Scientist: What surface of the target does the binder cover?

Colleague: A mostly helical patch on a RelE/ParE family toxin from an Actinomycetota type II toxin-antitoxin system. It offers leucines, alanines and a tryptophan, flanked by aspartates.

Scientist: The target sequence is: MQTFISVKYEVKFTGGALRDLDALPSAIAWAVLAFCDGPLAENSKRVGKALRNQLNGLHSARRGESRIIYRVDETVVTVDVVRIRHRAQAYQGKA

The 65-residue minibinder starts as: SSSAEFFDFLIRLVRRSDGPIDSSLARRFVRRLEESPDSSEMLSKAREFRAAVERAAERAERARA

Structure prediction before any mutation:
Amino acid sequence: MQTFISVKYEVKFTGGALRDLDALPSAIAWAVLAFCDGPLAENSKRVGKALRNQLNGLHSARRGESRIIYRVDETVVTVDVVRIRHRAQAYQGKA
Amino acid sequence: SSSAEFFDFLIRLVRRSDGPIDSSLARRFVRRLEESPDSSEMLSKAREFRAAVERAAERAERARA
Repeated sequence: MQTFISVKYEVKFTGGALRDLDALPSAIAWAVLAFCDGPLAENSKRVGKALRNQLNGLHSARRGESRIIYRVDETVVTVDVVRIRHRAQAYQGKA
Repeated sequence: SSSAEFFDFLIRLVRRSDGPIDSSLARRFVRRLEESPDSSEMLSKAREFRAAVERAAERAERARA
């Protein structure tokens, strides 16, 4: 029985996510992009977990000190990254 | 427009990167941009991004010399 099925999702970033990335040190931003382009694009539902309640429809994945918040759209095979939070910045609220 | 914003961000990232960049990842992004429906704006961004990547690569090479 053949059970191997692999579909690479297109990863997109909202304006908010791009602003979050601009606020990160460049090395961290590159690492997050590599995660998004690789593991997240390849296994979006396995590398993170579905969020509940007020955040229903979103997922969260962790890459080192960063948390990536995203939405998976299986219809158009995309992952929409909406926020990137760095643990050192958590006390600041948004940015 | 969303793609344009992403590539504007990438150009900013390359320019503010003080050390080596992820050249393999950067090249993958350039190729994806080139595979998009053709427009003069997106072609211009691809050229600008490529130039930024080349300048960053040159900077890293001089730092090692």

How do they meet?

Colleague: The binder's first helix lies along target Phe13 and the stretch from Leu18 to Leu33. A loop and the second helix continue over target Trp30, Ala34 and Asp37. All structures and binding outcomes here are computed predictions, not measurements.

Scientist: What do the first round's replacements, L10F and L13Y, do?

Colleague: They give a large predicted loss. In the starting first helix, Leu13 rests against target Ser26, Ala29 and Trp30, while binder Leu10 grazes target Leu33. The aromatic rings may be too bulky, but the variant cannot be placed reliably, and neither replacement can be blamed alone.

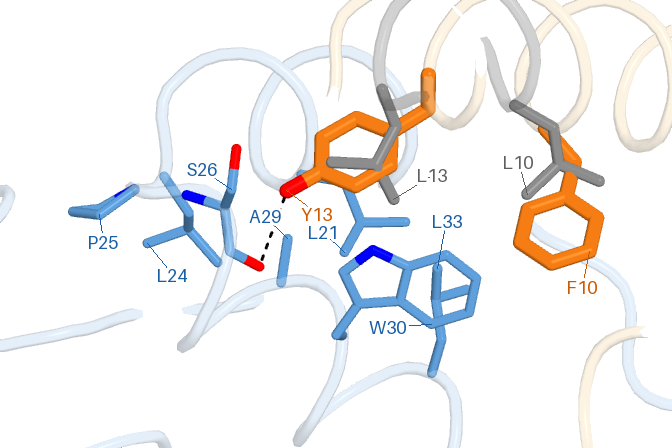
L10F and L13Y near target Ser26, Ala29, Trp30 and Leu33, with old side chains gray, new ones orange and target residues blue. Here and below, any dashes link polar atoms that lie close in one sampled model; only those that persist from model to model count as bonds in the text.

Scientist: What about L13M with S17Y?

Colleague: That pair is predicted to destabilize the complex, so the starting design stays. Binder Met13 keeps the leucine's partners and adds target Leu33. One turn along, Tyr17 lies against target Ser26 and Ala27, but the serine's hydrogen bond to target Trp30 disappears, and binder Arg16 rearranges its bonds. The added packing may not repay those polar changes.

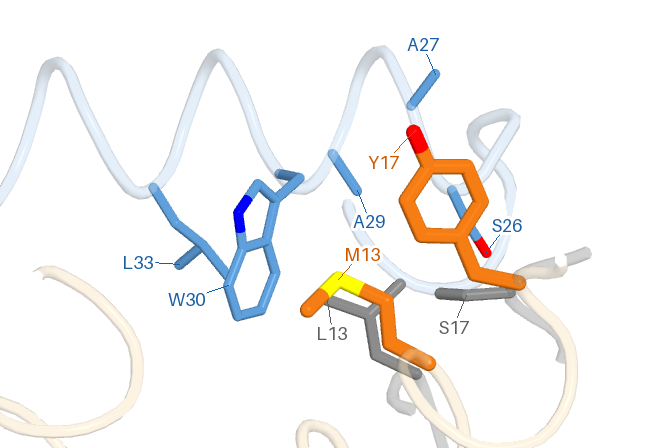
L13M and S17Y beside target Ser26, Ala27, Trp30 and Leu33.

Scientist: And L25V, in the second helix?

Colleague: A predicted loss against the start. Binder Leu25 spans target Trp30, Leu33, Ala34 and Asp37, whereas valine retains only Ala34. Binder Asp22 also loses its packing against target Trp30. Valine is probably too short to cover this patch, and its branching near the backbone suits helices less well.

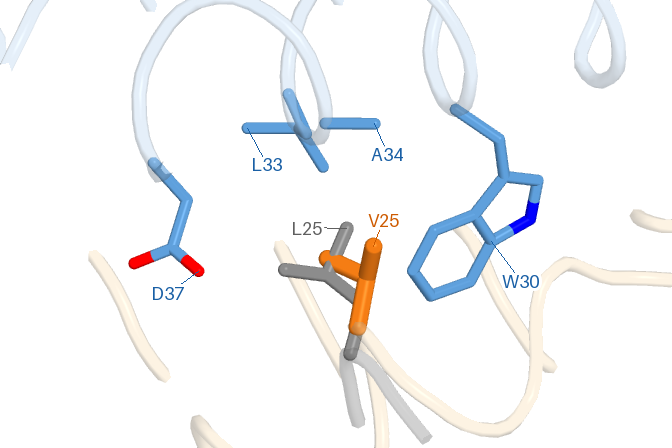
L25V with target Trp30, Leu33, Ala34 and Asp37.

Scientist: How do S2R and P37A fare together?

Colleague: They bring a predicted gain, and both enter the best design so far. In the first helix, Ser2 has no lasting partner, while Arg2 hydrogen-bonds to the target's Phe13 backbone, touches Thr14 and forms a salt bridge with Asp80. Binder loop position 37 makes no regular contact as proline or alanine. This round alone cannot divide the credit.

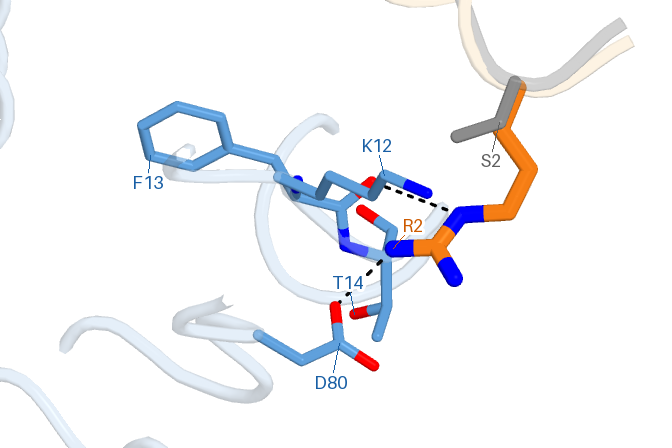
S2R near target Lys12, Phe13, Thr14 and Asp80.

Scientist: From that design, what do R2E and F29Y give?

Colleague: Essentially no predicted change, so neither is kept. Binder Glu2 loses the arginine's contacts. In the second helix, Phe29 presses against target Leu33, whereas Tyr29 only brushes Leu33 and Asp37. Binder Glu5 settles against target Leu18, which might compensate.

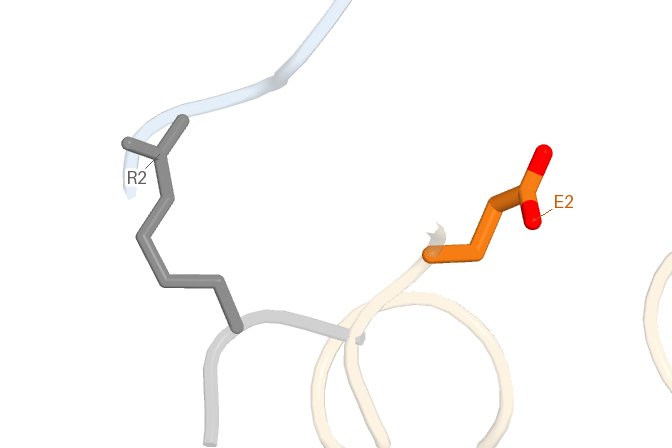
R2E, with the old binder laid onto the new pose and no target residue close enough to draw.

Scientist: What if R2S alone restores the serine?

Colleague: Predicted binding holds level, although the contacts with target Phe13, Thr14 and Asp80 vanish. This variant differs from the start only by P37A, which suggests that replacement accounts for the earlier gain, though contacts don't explain how. The best design so far retains Arg2.

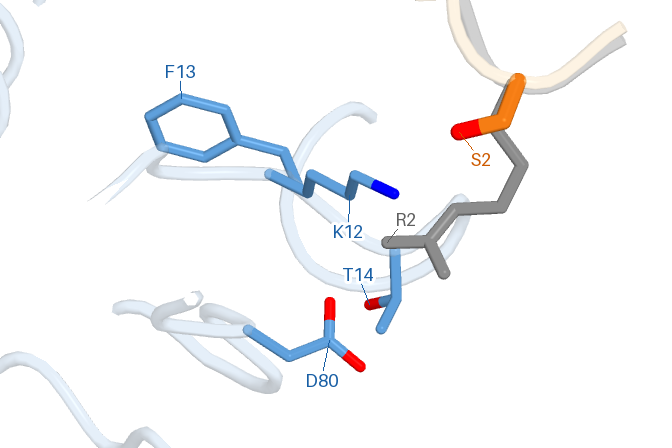
R2S beside target Lys12, Phe13, Thr14 and Asp80.

Scientist: And E5D, in the first helix?

Colleague: It is predicted to be neutral and isn't adopted. Either acid only skims target Leu18, so shortening the side chain while preserving its charge probably disturbs little.

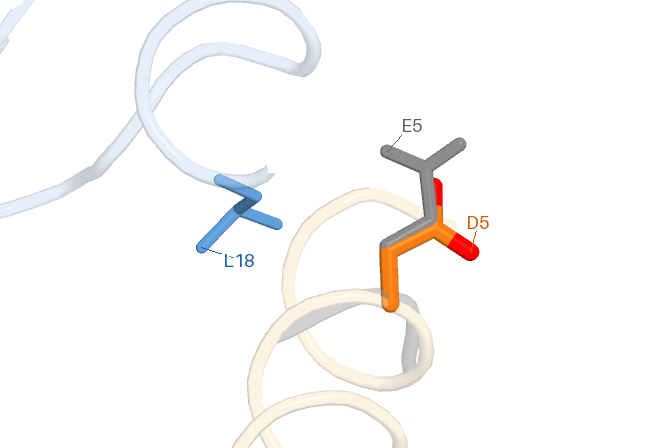
E5D near target Leu18.

Scientist: What happens with R2I?

Colleague: Neither a predicted gain nor a loss, so arginine stays. Isoleucine gives up the contacts with target Phe13, Thr14 and Asp80, while binder Phe6 and Arg16 gain packing against target Leu18 and Asp22, respectively. Position 2 appears to tolerate very different chemistries.

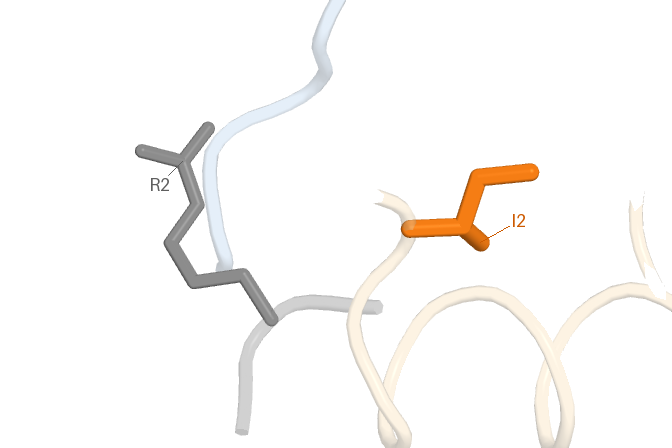
R2I, with the old binder superimposed on the new pose and no target residue within drawing range.

Scientist: How about D22N, in the binder's loop?

Colleague: The prediction hardly moves, and aspartate remains. Both side chains lightly touch target Trp30 and Ala34. Asparagine has a similar shape without the charge, so the charge seems dispensable.

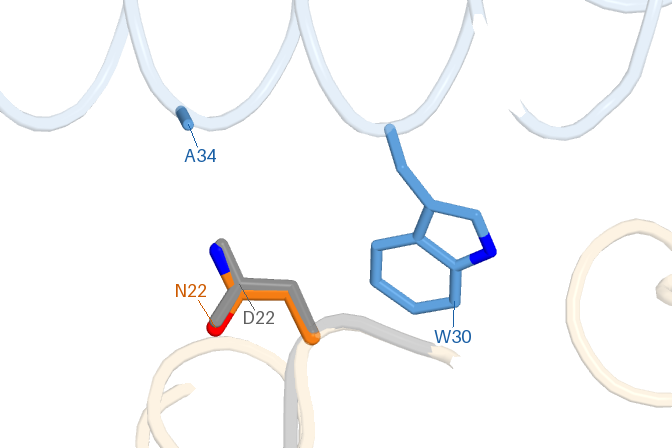
D22N beside target Trp30 and Ala34.

Scientist: What does R16N do in the first helix?

Colleague: It leaves predicted stability about the same and isn't carried forward. Binder Arg16 hydrogen-bonds to the target backbone at Leu21, Asp22 and Leu24 and leans on Ser26, while the shorter asparagine finds no steady partner. Binder Asp22 gains packing against target Trp30, and binder Phe9 loses target Leu33. These contacts don't clearly explain the tolerance.

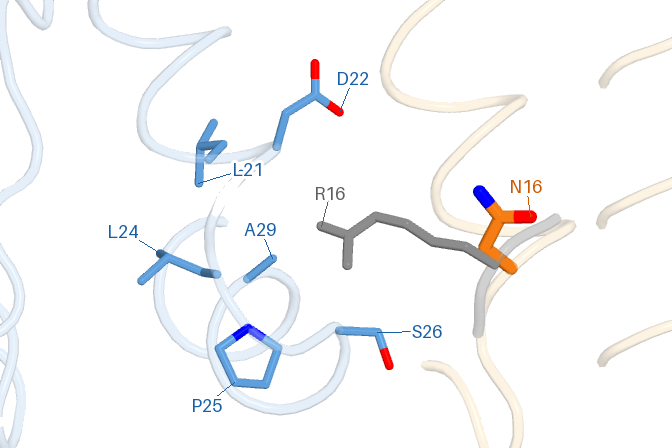
R16N with target Leu21, Asp22, Leu24 and Ser26.

Scientist: And L25Y combined with A26D?

Colleague: They are predicted to destabilize the complex greatly and are dropped. In the second helix, Tyr25 keeps target Asp37 but loses Trp30, Leu33 and Ala34. Binder Ala26 sits against target Trp30, which the new aspartate scarcely meets. Tyrosine may fit poorly, and a charge beside that ring may be costly to bury, but their effects aren't separated.

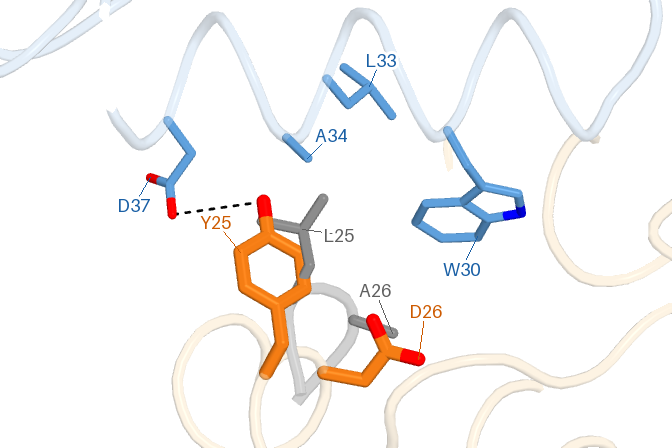
L25Y and A26D near target Trp30, Leu33, Ala34 and Asp37.

Scientist: What comes of P20A?

Colleague: It is predicted to stabilize the complex, joining S2R and P37A in the best design so far. In the binder's loop, Pro20 has no persistent contact, whereas Ala20 nestles against target Ala27. Binder Asp22 gains packing against target Trp30, though binder Arg16 leaves target Ser26. Removing proline's backbone constraint may let the loop settle better.

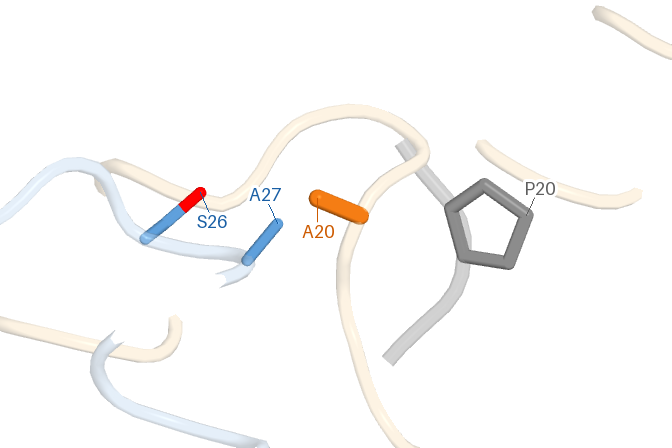
P20A beside target Ser26 and Ala27.

Scientist: On that background, what about R28H?

Colleague: No appreciable predicted change, so arginine is retained. Arg28, in the second helix, forms a salt bridge with target Asp37, which histidine hardly reaches. Binder Arg32 also pairs with that aspartate, perhaps making the bridge redundant.

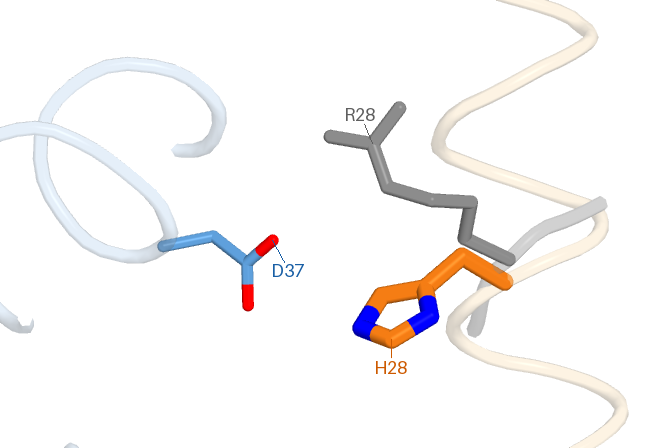
R28H near target Asp37.

Scientist: And F6T, in the first helix?

Colleague: Predicted binding is comparable, and phenylalanine stays. Its ring lies against target Phe13 and Leu33, while threonine merely grazes Phe13 and Leu18. Binder Phe29 picks up target Leu33, possibly covering for the missing ring.

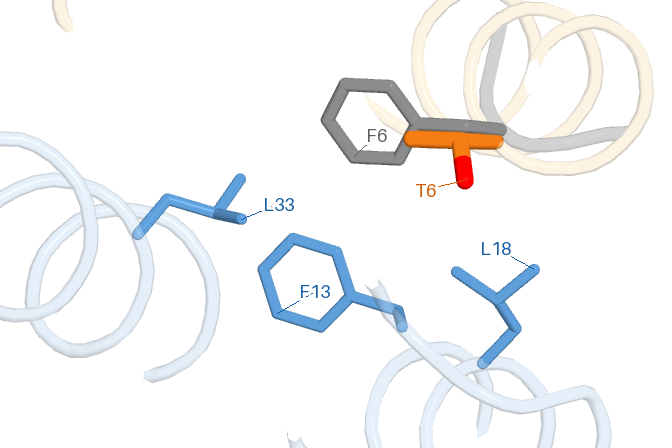
F6T with target Phe13, Leu18 and Leu33.

Scientist: How does R16Q turn out?

Colleague: Roughly even in the prediction, so it isn't kept. Arginine's bonds to the target's Leu21, Asp22 and Leu24 backbone give way to a backbone hydrogen bond with Ser26, and binder Phe9 again loses target Leu33. As with asparagine, the arginine's network seems to add little overall, perhaps because water can satisfy the same groups.

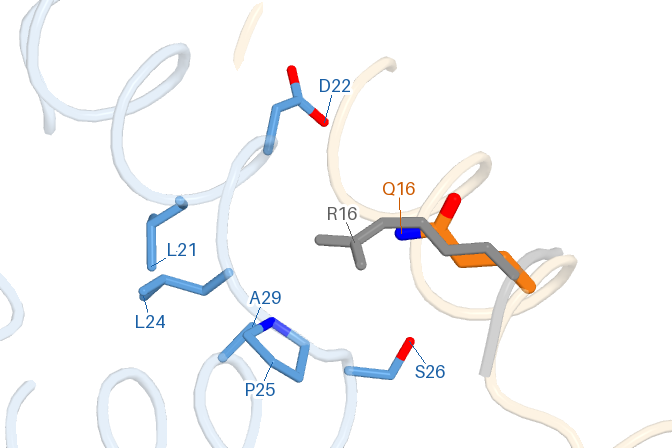
R16Q beside target Leu21, Asp22, Leu24 and Ser26.

Scientist: What about D22S?

Colleague: This round gives a predicted loss, so binder Asp22 stays. Both side chains rest on target Trp30, leaving the result unexplained by contacts. Since asparagine is tolerated, albeit before P20A, the loop may depend more on this residue's shape than its charge.

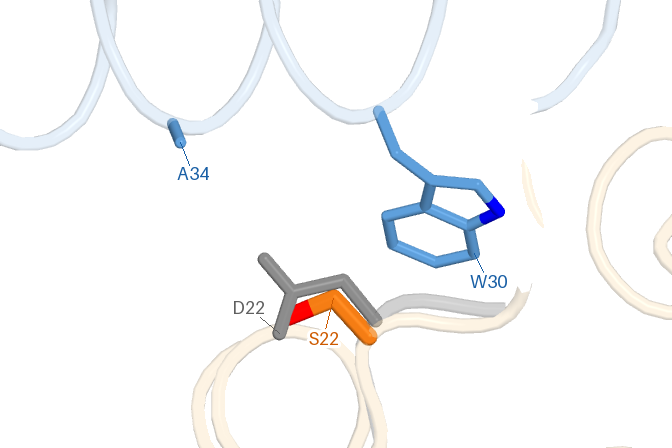
D22S near target Trp30 and Ala34.

Scientist: And R12S, in the first helix?

Colleague: Predicted stability is much the same, and the replacement isn't adopted. Serine loses the salt bridge to target Asp22, while binder Arg16 regains packing against target Ser26. Pairing charges means partly stripping them of water, so that bridge may offer little net benefit.

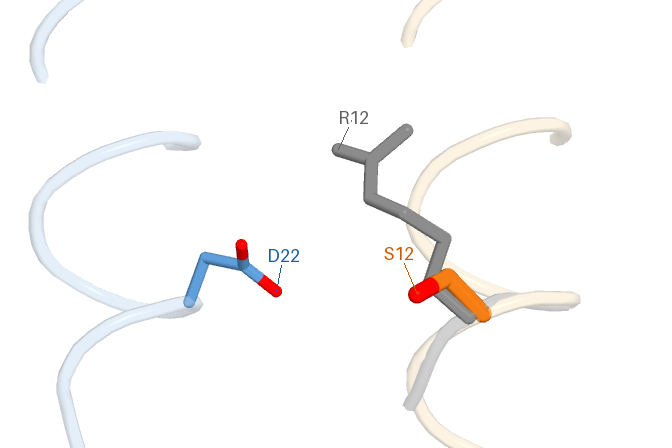
R12S beside target Asp22.

Scientist: Which design is best overall?

Colleague: The one carrying S2R, P20A and P37A, with a large predicted gain over the start and a confidently modelled interface. Its sequence is: SRSAEFFDFLIRLVRRSDGAIDSSLARRFVRRLEESADSSEMLSKAREFRAAVERAAERAERARA

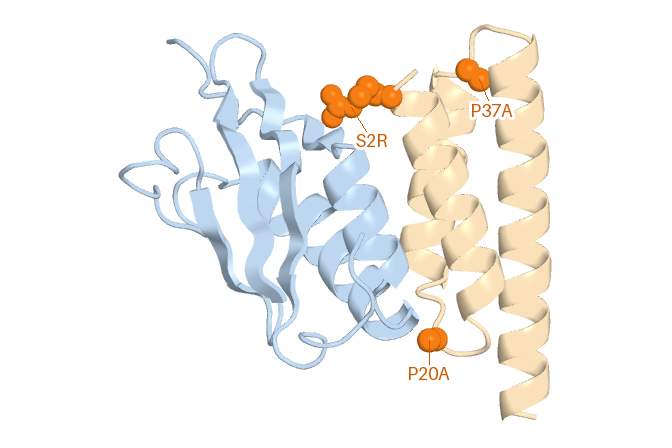
The whole final complex, with the target pale blue, the binder pale orange and side chains that differ from the start as orange spheres.

Scientist: So what does this target want from a binder?

Colleague: The predictions favor close nonpolar packing around target Trp30 and its neighbors, supplied by binder Leu13, Val14, Ile21, Leu25 and Ala26, with a hydrogen bond from Ser17. Binder Phe9 extends the cover to target Leu18 and Leu21. Of these binder positions, only 25 is tested alone, and it prefers leucine to valine. In the binder's loops, the predictions favor alanine over proline at 20 and probably 37, and aspartate or possibly asparagine at 22.

They disfavor serine at 22 and the pairs L10F with L13Y, L13M with S17Y, and L25Y with A26D, which suggests avoiding extra bulk or charge around the central patch. Binder positions 2, 5, 6, 12, 16 and 28 each tolerate the replacements tried, even where a salt bridge or hydrogen bond is lost, though changing them all together is untested.